# Reading a Minibinder's Grip on a DUF2799 Protein

The surface in question is mostly helical, and its character is easy to state: a great deal of negative charge, with a few greasy side chains set among it. It belongs to a DUF2799 domain-containing protein from an unclassified *Bacteriovorax*, and the binder covering it is a 76-residue helical minibinder. Everything here, structures and outcomes alike, was computed by a prediction model, and nothing has been tested at the bench.

Target sequence: MKLSVFLLVIFLSSCSNLTKKDCSTLNWHKQGINDGKLGMRKSLFVQHAAKCLERPNREEYLKGRKKGLKTFCSEPGLYERGYSGGIYLGECGSLNSRLKDAYDLGRETYREAEEIKEFQFRISELEEKLKFVVASTEYDERSVIMDDISILRSQIAEDFERIKALRMKALSRKYIVKSK

Starting binder: SAEREFRRVYLYVRYNAKSPEDVRAGRRRLEAAAPSMPPEDARLLADYFDSMLRNIDDPAANQREFFRLQRRIRAR

The target's acidic side chains include Glu112, Glu115, Asp147, Asp148, Glu158 and Asp159. Its nonpolar ones include Phe119, Leu126, Val144, Ile151 and Leu152. The starting binder meets them mainly with its first helix, where arginines at 4, 7, 8 and 14 pair with acids while Leu11 and Tyr15 pack against the greasy patch. On the last helix, Arg74 reaches Asp147.

Each mutant below was compared with the best design so far, the baseline. Try to guess each outcome before reading on.

## 1. Arg8, Tyr10 and Tyr15

This mutant put glutamine in place of Arg8, arginine in place of Tyr10 and glutamate in place of Tyr15, all on the first helix. Arg8 had a salt bridge with target Glu115, and Tyr10 a hydrogen bond to Asp148. Tyr15 packed on Arg122, Leu126 and Asp148, hydrogen-bonded to Asp148, and made a backbone hydrogen bond to Arg122.

Against the target, the triple mutant was predicted to perform worse than the baseline, which stayed as it was. The model gave no reliable placement for the new side chains. A likely factor is the charged glutamate, a poor match for Leu126 and close to an aspartate, but the three swaps can't be separated.

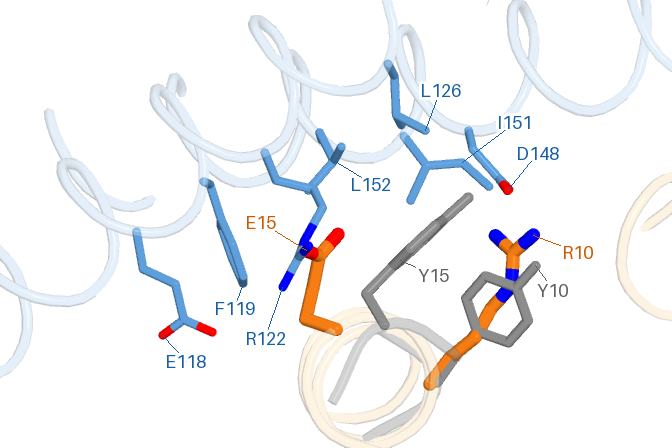
Glutamate in place of Tyr15 and arginine in place of Tyr10, laid onto the earlier pose, with the old side chains gray, the new ones orange and target residues such as Arg122, Leu126 and Asp148 blue. Here and below, any dashes link polar atoms that lie close in one sampled model; the text follows the consensus of the predictions, so the two can differ.

## 2. Tyr15, Glu31 and Ala33

Here phenylalanine replaced Tyr15, alanine replaced Glu31 and leucine replaced Ala33. Tyr15 had the contacts just described; the other two sit on the second helix and touched nothing on the target steadily.

Status of this trio: predicted affinity retained from the baseline, so none of the swaps was carried forward. Phe15 still packed on Arg122, Leu126 and Asp148, and added Leu152, but its side chain can't hydrogen-bond. The extra nonpolar contact may have made up for that loss.

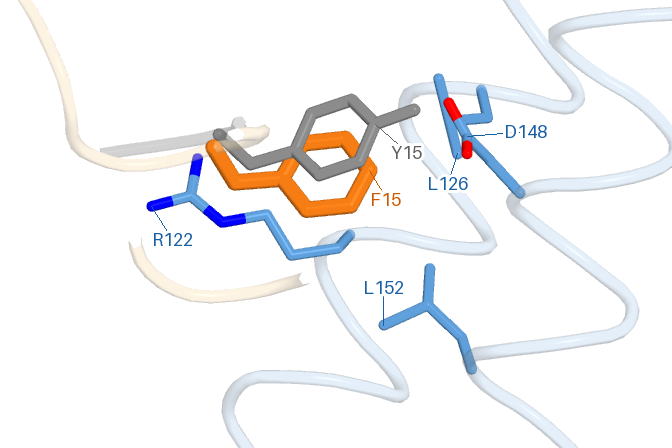
Phenylalanine in place of Tyr15, near target residues Arg122, Leu126, Asp148 and Leu152.

## 3. Arg8, Arg14 and Tyr15

The next mutant carried glutamate in place of Arg8, tyrosine in place of Arg14 and glutamine in place of Tyr15. In the baseline, Arg8 paired with Glu115, Arg14 formed a salt bridge with Asp148, and Tyr15 packed beside it.

Predicted binding to the target, given these three swaps, dropped, and the baseline held. The new contacts could not be placed with confidence. The mutant gave up two positive charges facing acids and put a negative one near Glu115, which probably hurt, though no single swap can be blamed.

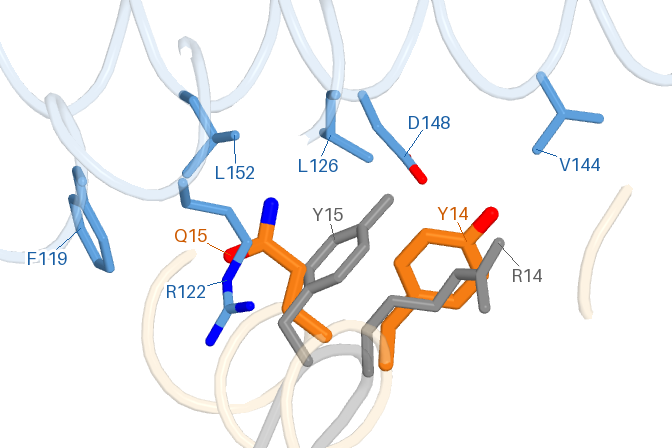
Glutamine in place of Tyr15 and tyrosine in place of Arg14, laid onto the earlier pose, near Arg122, Leu126 and Asp148 of the target.

## 4. Ser1, Arg4 and Arg74

This mutant had asparagine in place of Ser1, leucine in place of Arg4 and valine in place of Arg74. Ser1, in the loop before the first helix, only grazed Glu158. Arg4 bridged to Glu112 and Asp159 and packed on Glu158, despite the like charge of nearby Arg162. Arg74 packed on and paired with Asp147.

Consider this combination, which the model expected to worsen binding; the baseline was kept. No trustworthy pose emerged. Leucine and valine cannot pair with acids, so lost charge at both ends of the interface is a reasonable suspect.

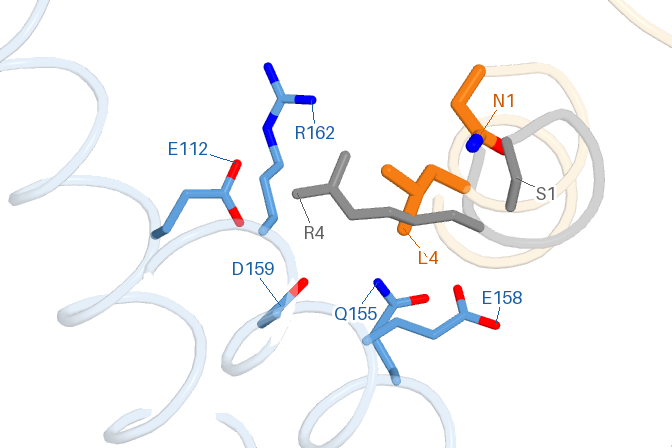
Leucine in place of Arg4 and asparagine in place of Ser1, near Glu112, Glu158, Asp159 and Arg162 of the target.

## 5. Arg7, Tyr10 and Tyr15

Threonine replaced Arg7, leucine replaced Tyr10 and valine replaced Tyr15. Arg7 was a busy residue: it packed on Ile151 and Ser154, hydrogen-bonded to Gln155 and formed a salt bridge with Glu158. Tyr10 and Tyr15 both hydrogen-bonded to Asp148.

Against the target, this mutant was predicted to perform worse than the baseline, which did not change. The new side chains had no dependable placement. All three replacements are smaller, and none can form the salt bridge Arg7 made, so lost charge and lost bulk may both have counted.

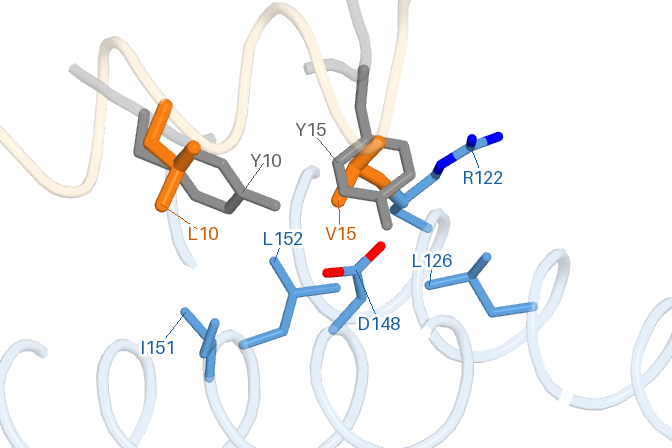
Valine in place of Tyr15 and leucine in place of Tyr10, near Leu126, Asp148, Ile151 and Leu152 of the target.

## 6. Tyr15 alone

A single swap: phenylalanine in place of Tyr15, whose ring lay on Arg122, Leu126 and Asp148, with hydrogen bonds to Asp148 and, from its backbone, to Arg122.

Status of this swap: predicted affinity improved over the baseline, so Phe15 was carried forward. The new ring packed on Arg122, Leu126 and Leu152, and both hydrogen bonds were gone. A nonpolar ring probably suits the two leucines better than one with a hydroxyl. Why the same swap only broke even alongside the changes at 31 and 33 is not clear from the contacts.

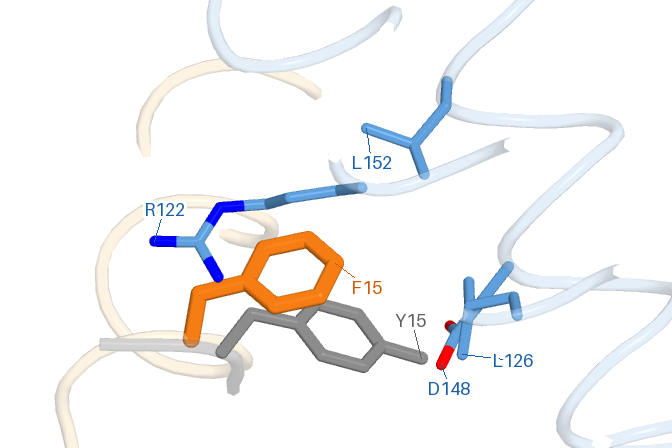
Phenylalanine in place of Tyr15 as a single swap, near Arg122, Leu126, Asp148 and Leu152 of the target.

## 7. Glu3, Arg14 and Arg74

On the Phe15 baseline, glutamine replaced Glu3, phenylalanine replaced Arg14 and glutamine replaced Arg74. Glu3 made slight contact with Gln155, Arg14 packed on and paired with Asp148, and Arg74 lay against Asp147.

Predicted binding, given these swaps, dropped, and the baseline stayed. The interface could not be modelled confidently. Two arginines beside neighboring aspartates had become uncharged, which is the likeliest cost.

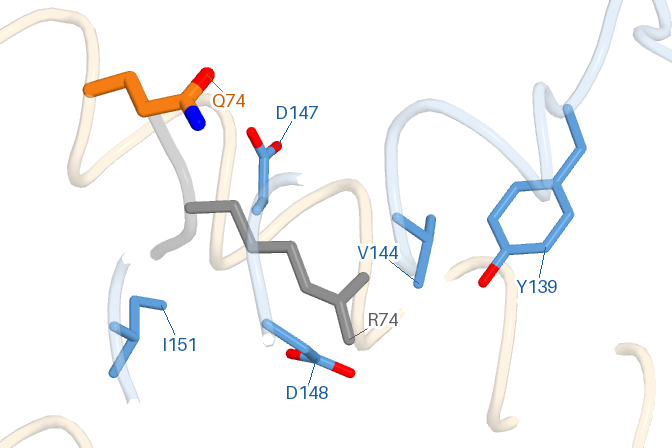
Glutamine in place of Arg74, laid onto the earlier pose, near Tyr139, Val144, Asp147 and Ile151 of the target.

## 8. Glu3, Arg4 and Leu11

This mutant placed aspartate at Glu3, asparagine at Arg4 and valine at Leu11. Arg4 paired with Glu112 and Asp159, and its backbone hydrogen-bonded to Gln155. Leu11 sat among Phe119, Ile151, Leu152 and Gln155, while Glu3 contributed little.

Consider this trio, which was predicted to worsen binding by a large margin; the baseline was unchanged. Again there was no reliable pose. Asparagine has no charge to offer the acids and valine is smaller than leucine, so either change could have contributed.

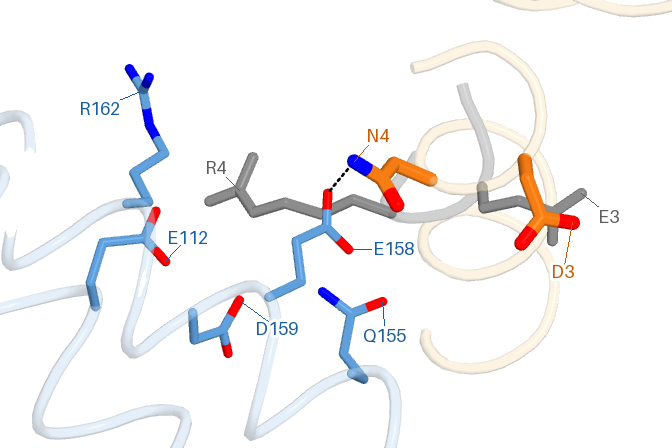
Asparagine in place of Arg4 and aspartate in place of Glu3, near Glu112, Gln155, Glu158 and Asp159 of the target.

## 9. Ala2, Ser51 and Met52

Proline replaced Ala2 at the start of the first helix, while phenylalanine replaced Ser51 and arginine replaced Met52 on the third. None of the three old residues had a steady contact with the target.

Against the target, this mutant was predicted to perform far better than the baseline, so Pro2, Phe51 and Arg52 were all carried forward. The new residues didn't touch the target either. Elsewhere, the binder's Phe66 now packed on Val144 and Phe67 on Glu141 and Val144, while Phe15 lost Leu152 and Arg74 lost its packing on Asp147. Those shifts don't fully explain so large a gain, nor do they show which swap mattered.

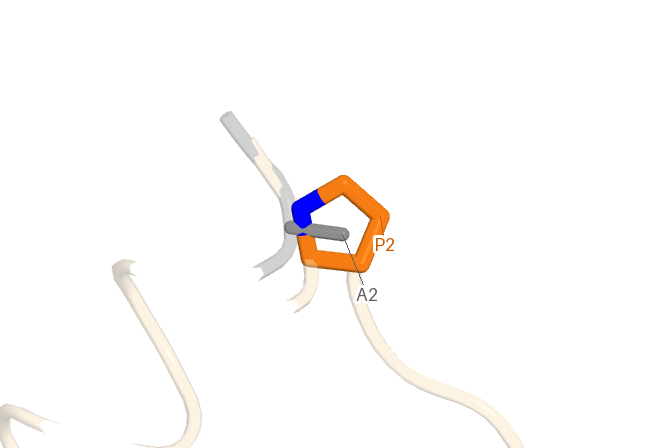
Proline in place of Ala2, with no target residue close enough to be drawn.

## 10. Phe15, Asn16 and Phe66

Proline replaced Phe15, phenylalanine replaced Asn16 and leucine replaced Phe66. Phe15 packed on Arg122 and Asp148, Asn16 lightly touched Glu118 and Arg122, and Phe66 packed on Val144.

Status of this trio: predicted affinity greatly diminished versus the baseline, which stayed in place. No confident arrangement came out. Proline tends to disrupt the middle of a helix and also removes the aromatic ring, so it is a strong suspect, but not an isolated one.

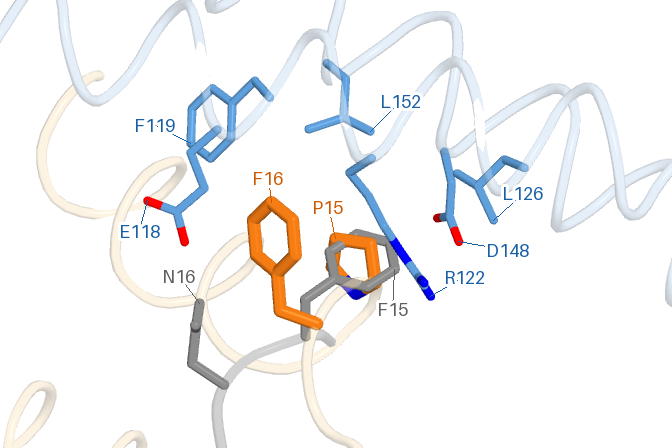
Proline in place of Phe15 and phenylalanine in place of Asn16, near Glu118, Arg122, Leu126 and Asp148 of the target.

## 11. Arg74 alone

Another single swap: tryptophan in place of Arg74, which held a salt bridge with Asp147 from the last helix.

Predicted binding, given this swap, dropped sharply, and Arg74 was kept. Trp74 packed on Asp147, Ser150 and Ile151, and Phe15 picked up Leu126 and Leu152, while Phe67 lost Glu141. More packing evidently didn't compensate in the model, plausibly because tryptophan can't neutralize Asp147.

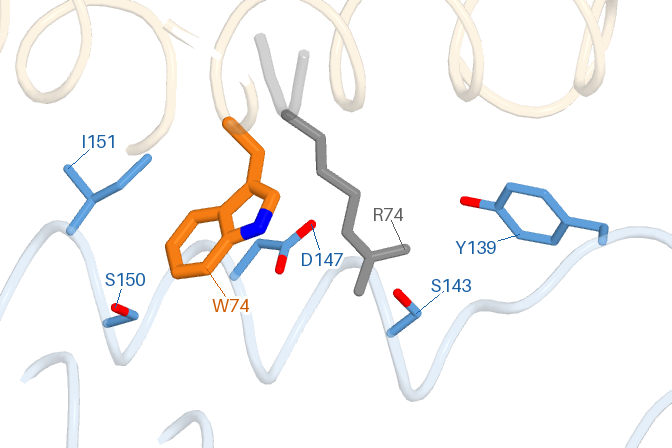
Tryptophan in place of Arg74, near Asp147, Ser150 and Ile151 of the target.

## 12. Ser1, Arg4 and Phe67

Arginine replaced Ser1, histidine replaced Arg4 and glutamine replaced Phe67. Ser1 hydrogen-bonded to Glu158, Arg4 paired with Glu112 and Asp159, and Phe67 packed on Asp140, Glu141 and Val144.

Consider this combination, which was predicted to leave binding about the same; the baseline was not replaced. His4 hydrogen-bonded to Glu158 and packed on it and Arg162. Gln67 kept Val144 and hydrogen-bonded to the backbone of Asp140. Arg8 gained a salt bridge with Asp159, which may have offset the one lost at position 4.

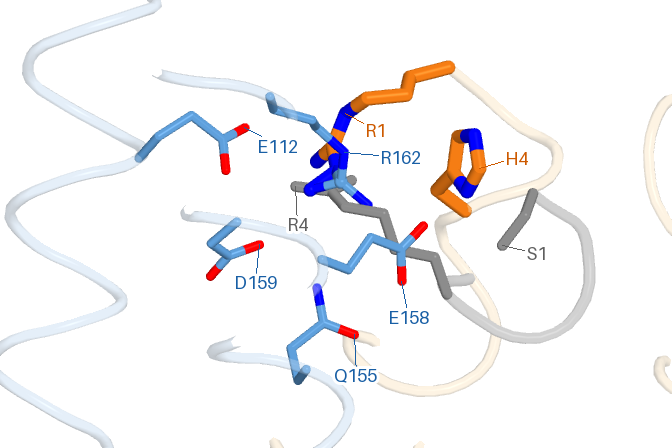
Histidine in place of Arg4 and arginine in place of Ser1, near Glu112, Glu158, Asp159 and Arg162 of the target.

## 13. Arg7, Arg8 and Arg14

This time aspartate replaced Arg7, and lysine replaced both Arg8 and Arg14. Arg7 paired with Glu158 and packed on Ile151, Ser154 and Gln155; Arg8 paired with Glu112 and Glu115; Arg14 paired with Asp148.

Against the target, the mutant was predicted to perform far worse than the baseline, which remained. Asp7 kept Ile151 and Gln155 but lost the salt bridge. Lys8 held only Glu115, and Lys14 still paired with Asp148. Reversing the charge at position 7, near an acid, is the likeliest problem, though the lysines changed too.

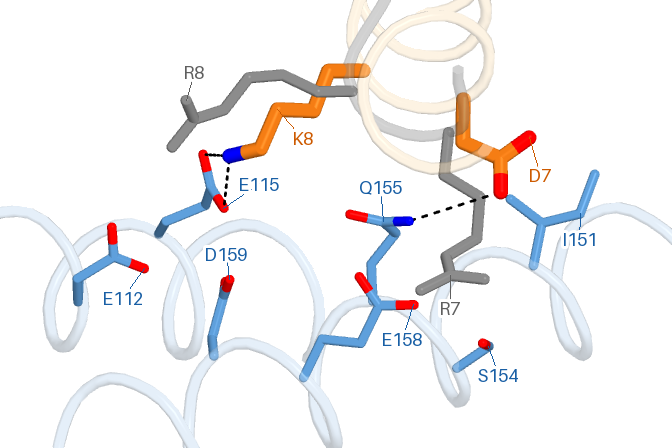
Aspartate in place of Arg7 and lysine in place of Arg8, near Glu112, Glu115, Gln155 and Glu158 of the target.

## 14. Arg4, Asn16 and Ile73

Glycine replaced Arg4, glutamine replaced Asn16 and lysine replaced Ile73. Arg4 had its salt bridges with Glu112 and Asp159, while Asn16 and Ile73 made only light contact.

Status of this trio: predicted affinity heavily diminished versus the baseline, which was retained. Gly4 and Lys73 touched nothing steadily, although Gln16 hydrogen-bonded to Glu118 and packed on Phe119. Glycine has no side chain to answer the acids, and that loss probably outweighed the gain at 16.

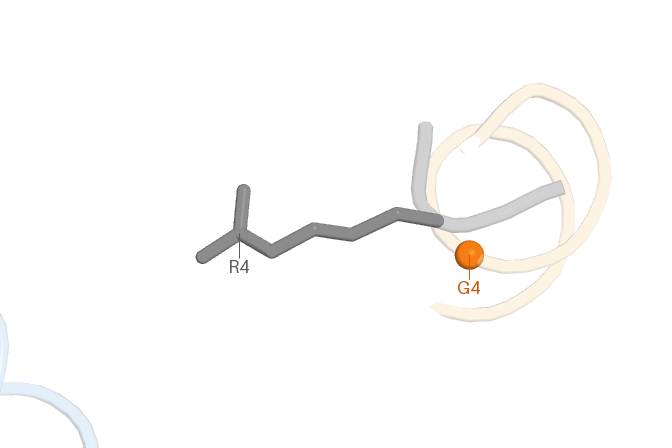
Glycine in place of Arg4, with the old binder laid onto the new pose and no target residue close enough to be drawn.

## 15. Ala32, Ala46 and Leu53

Glutamate replaced Ala32 on the second helix, and on the third phenylalanine replaced Ala46 and isoleucine replaced Leu53. None of the old residues steadily touched the target.

Predicted binding, given these swaps, rose, and all three were carried forward. The new residues stayed clear of the target too, but the modelled pose shifted: Arg8 gained a salt bridge with Asp159 and packed on Glu115, while Ser1 lost its hydrogen bond to Glu158. The added pairing may have helped; what moved the pose is unclear.

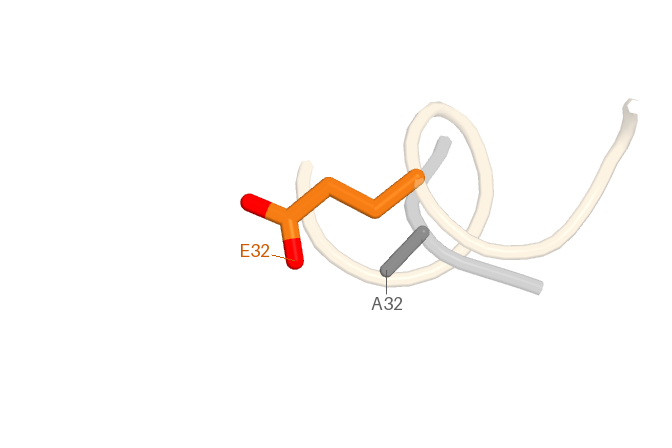
Glutamate in place of Ala32, with the old binder laid onto the new pose and no target residue close enough to be drawn.

## The design that came out on top

The last mutant was the overall best, predicted to bind far better than the starting design. It combines Pro2, Phe15, Glu32, Phe46, Phe51, Arg52 and Ile53.

Final binder: SPEREFRRVYLYVRFNAKSPEDVRAGRRRLEEAAPSMPPEDARLLFDYFDFRIRNIDDPAANQREFFRLQRRIRAR

In its modelled interface, Arg4, Arg7, Arg8 and Arg14 all pair with target acids. Leu11 and Phe15 fill the greasy patch, Gln63 hydrogen-bonds to Asp148 and to the backbone of Val144, and Phe66 and Phe67 pack on Ile151.

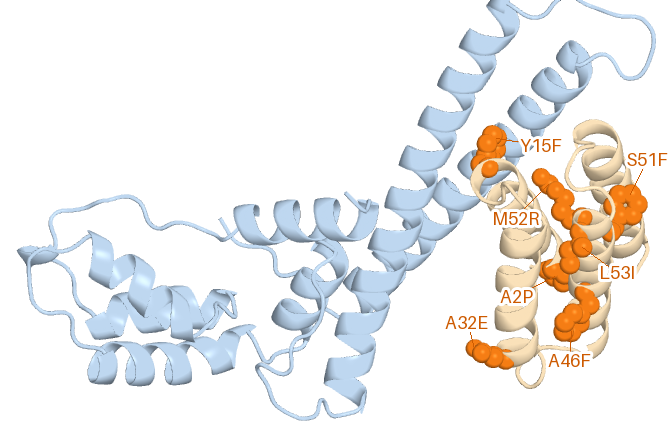
The whole final complex, with the target pale blue, the binder pale orange and the side chains that differ from the start shown as orange spheres.

## What this target wants from a binder

The predictions favor positive charge facing the acids. Arginine at 4, 7, 8 and 14 survived every comparison, and losing it usually accompanied a weaker prediction. Histidine at 4 was tolerated in one combination, so that position may have some leeway. The clearest case is position 74, where tryptophan alone was costly; valine and glutamine there also came with losses, in company.

Position 15 favors a flat, nonpolar ring. Phenylalanine beat tyrosine as a single swap, while glutamate, glutamine, valine and proline all appeared in weaker mutants. Leucine at 11 looks worth keeping, though valine was tried only alongside other changes.

The things to avoid are negative charge opposite the target's acids, proline within the first helix's contact stretch, and trading a salt bridge for bulk. Finally, residues away from the interface deserve attention: two sets of them came with predicted gains, for reasons the contacts only partly reveal.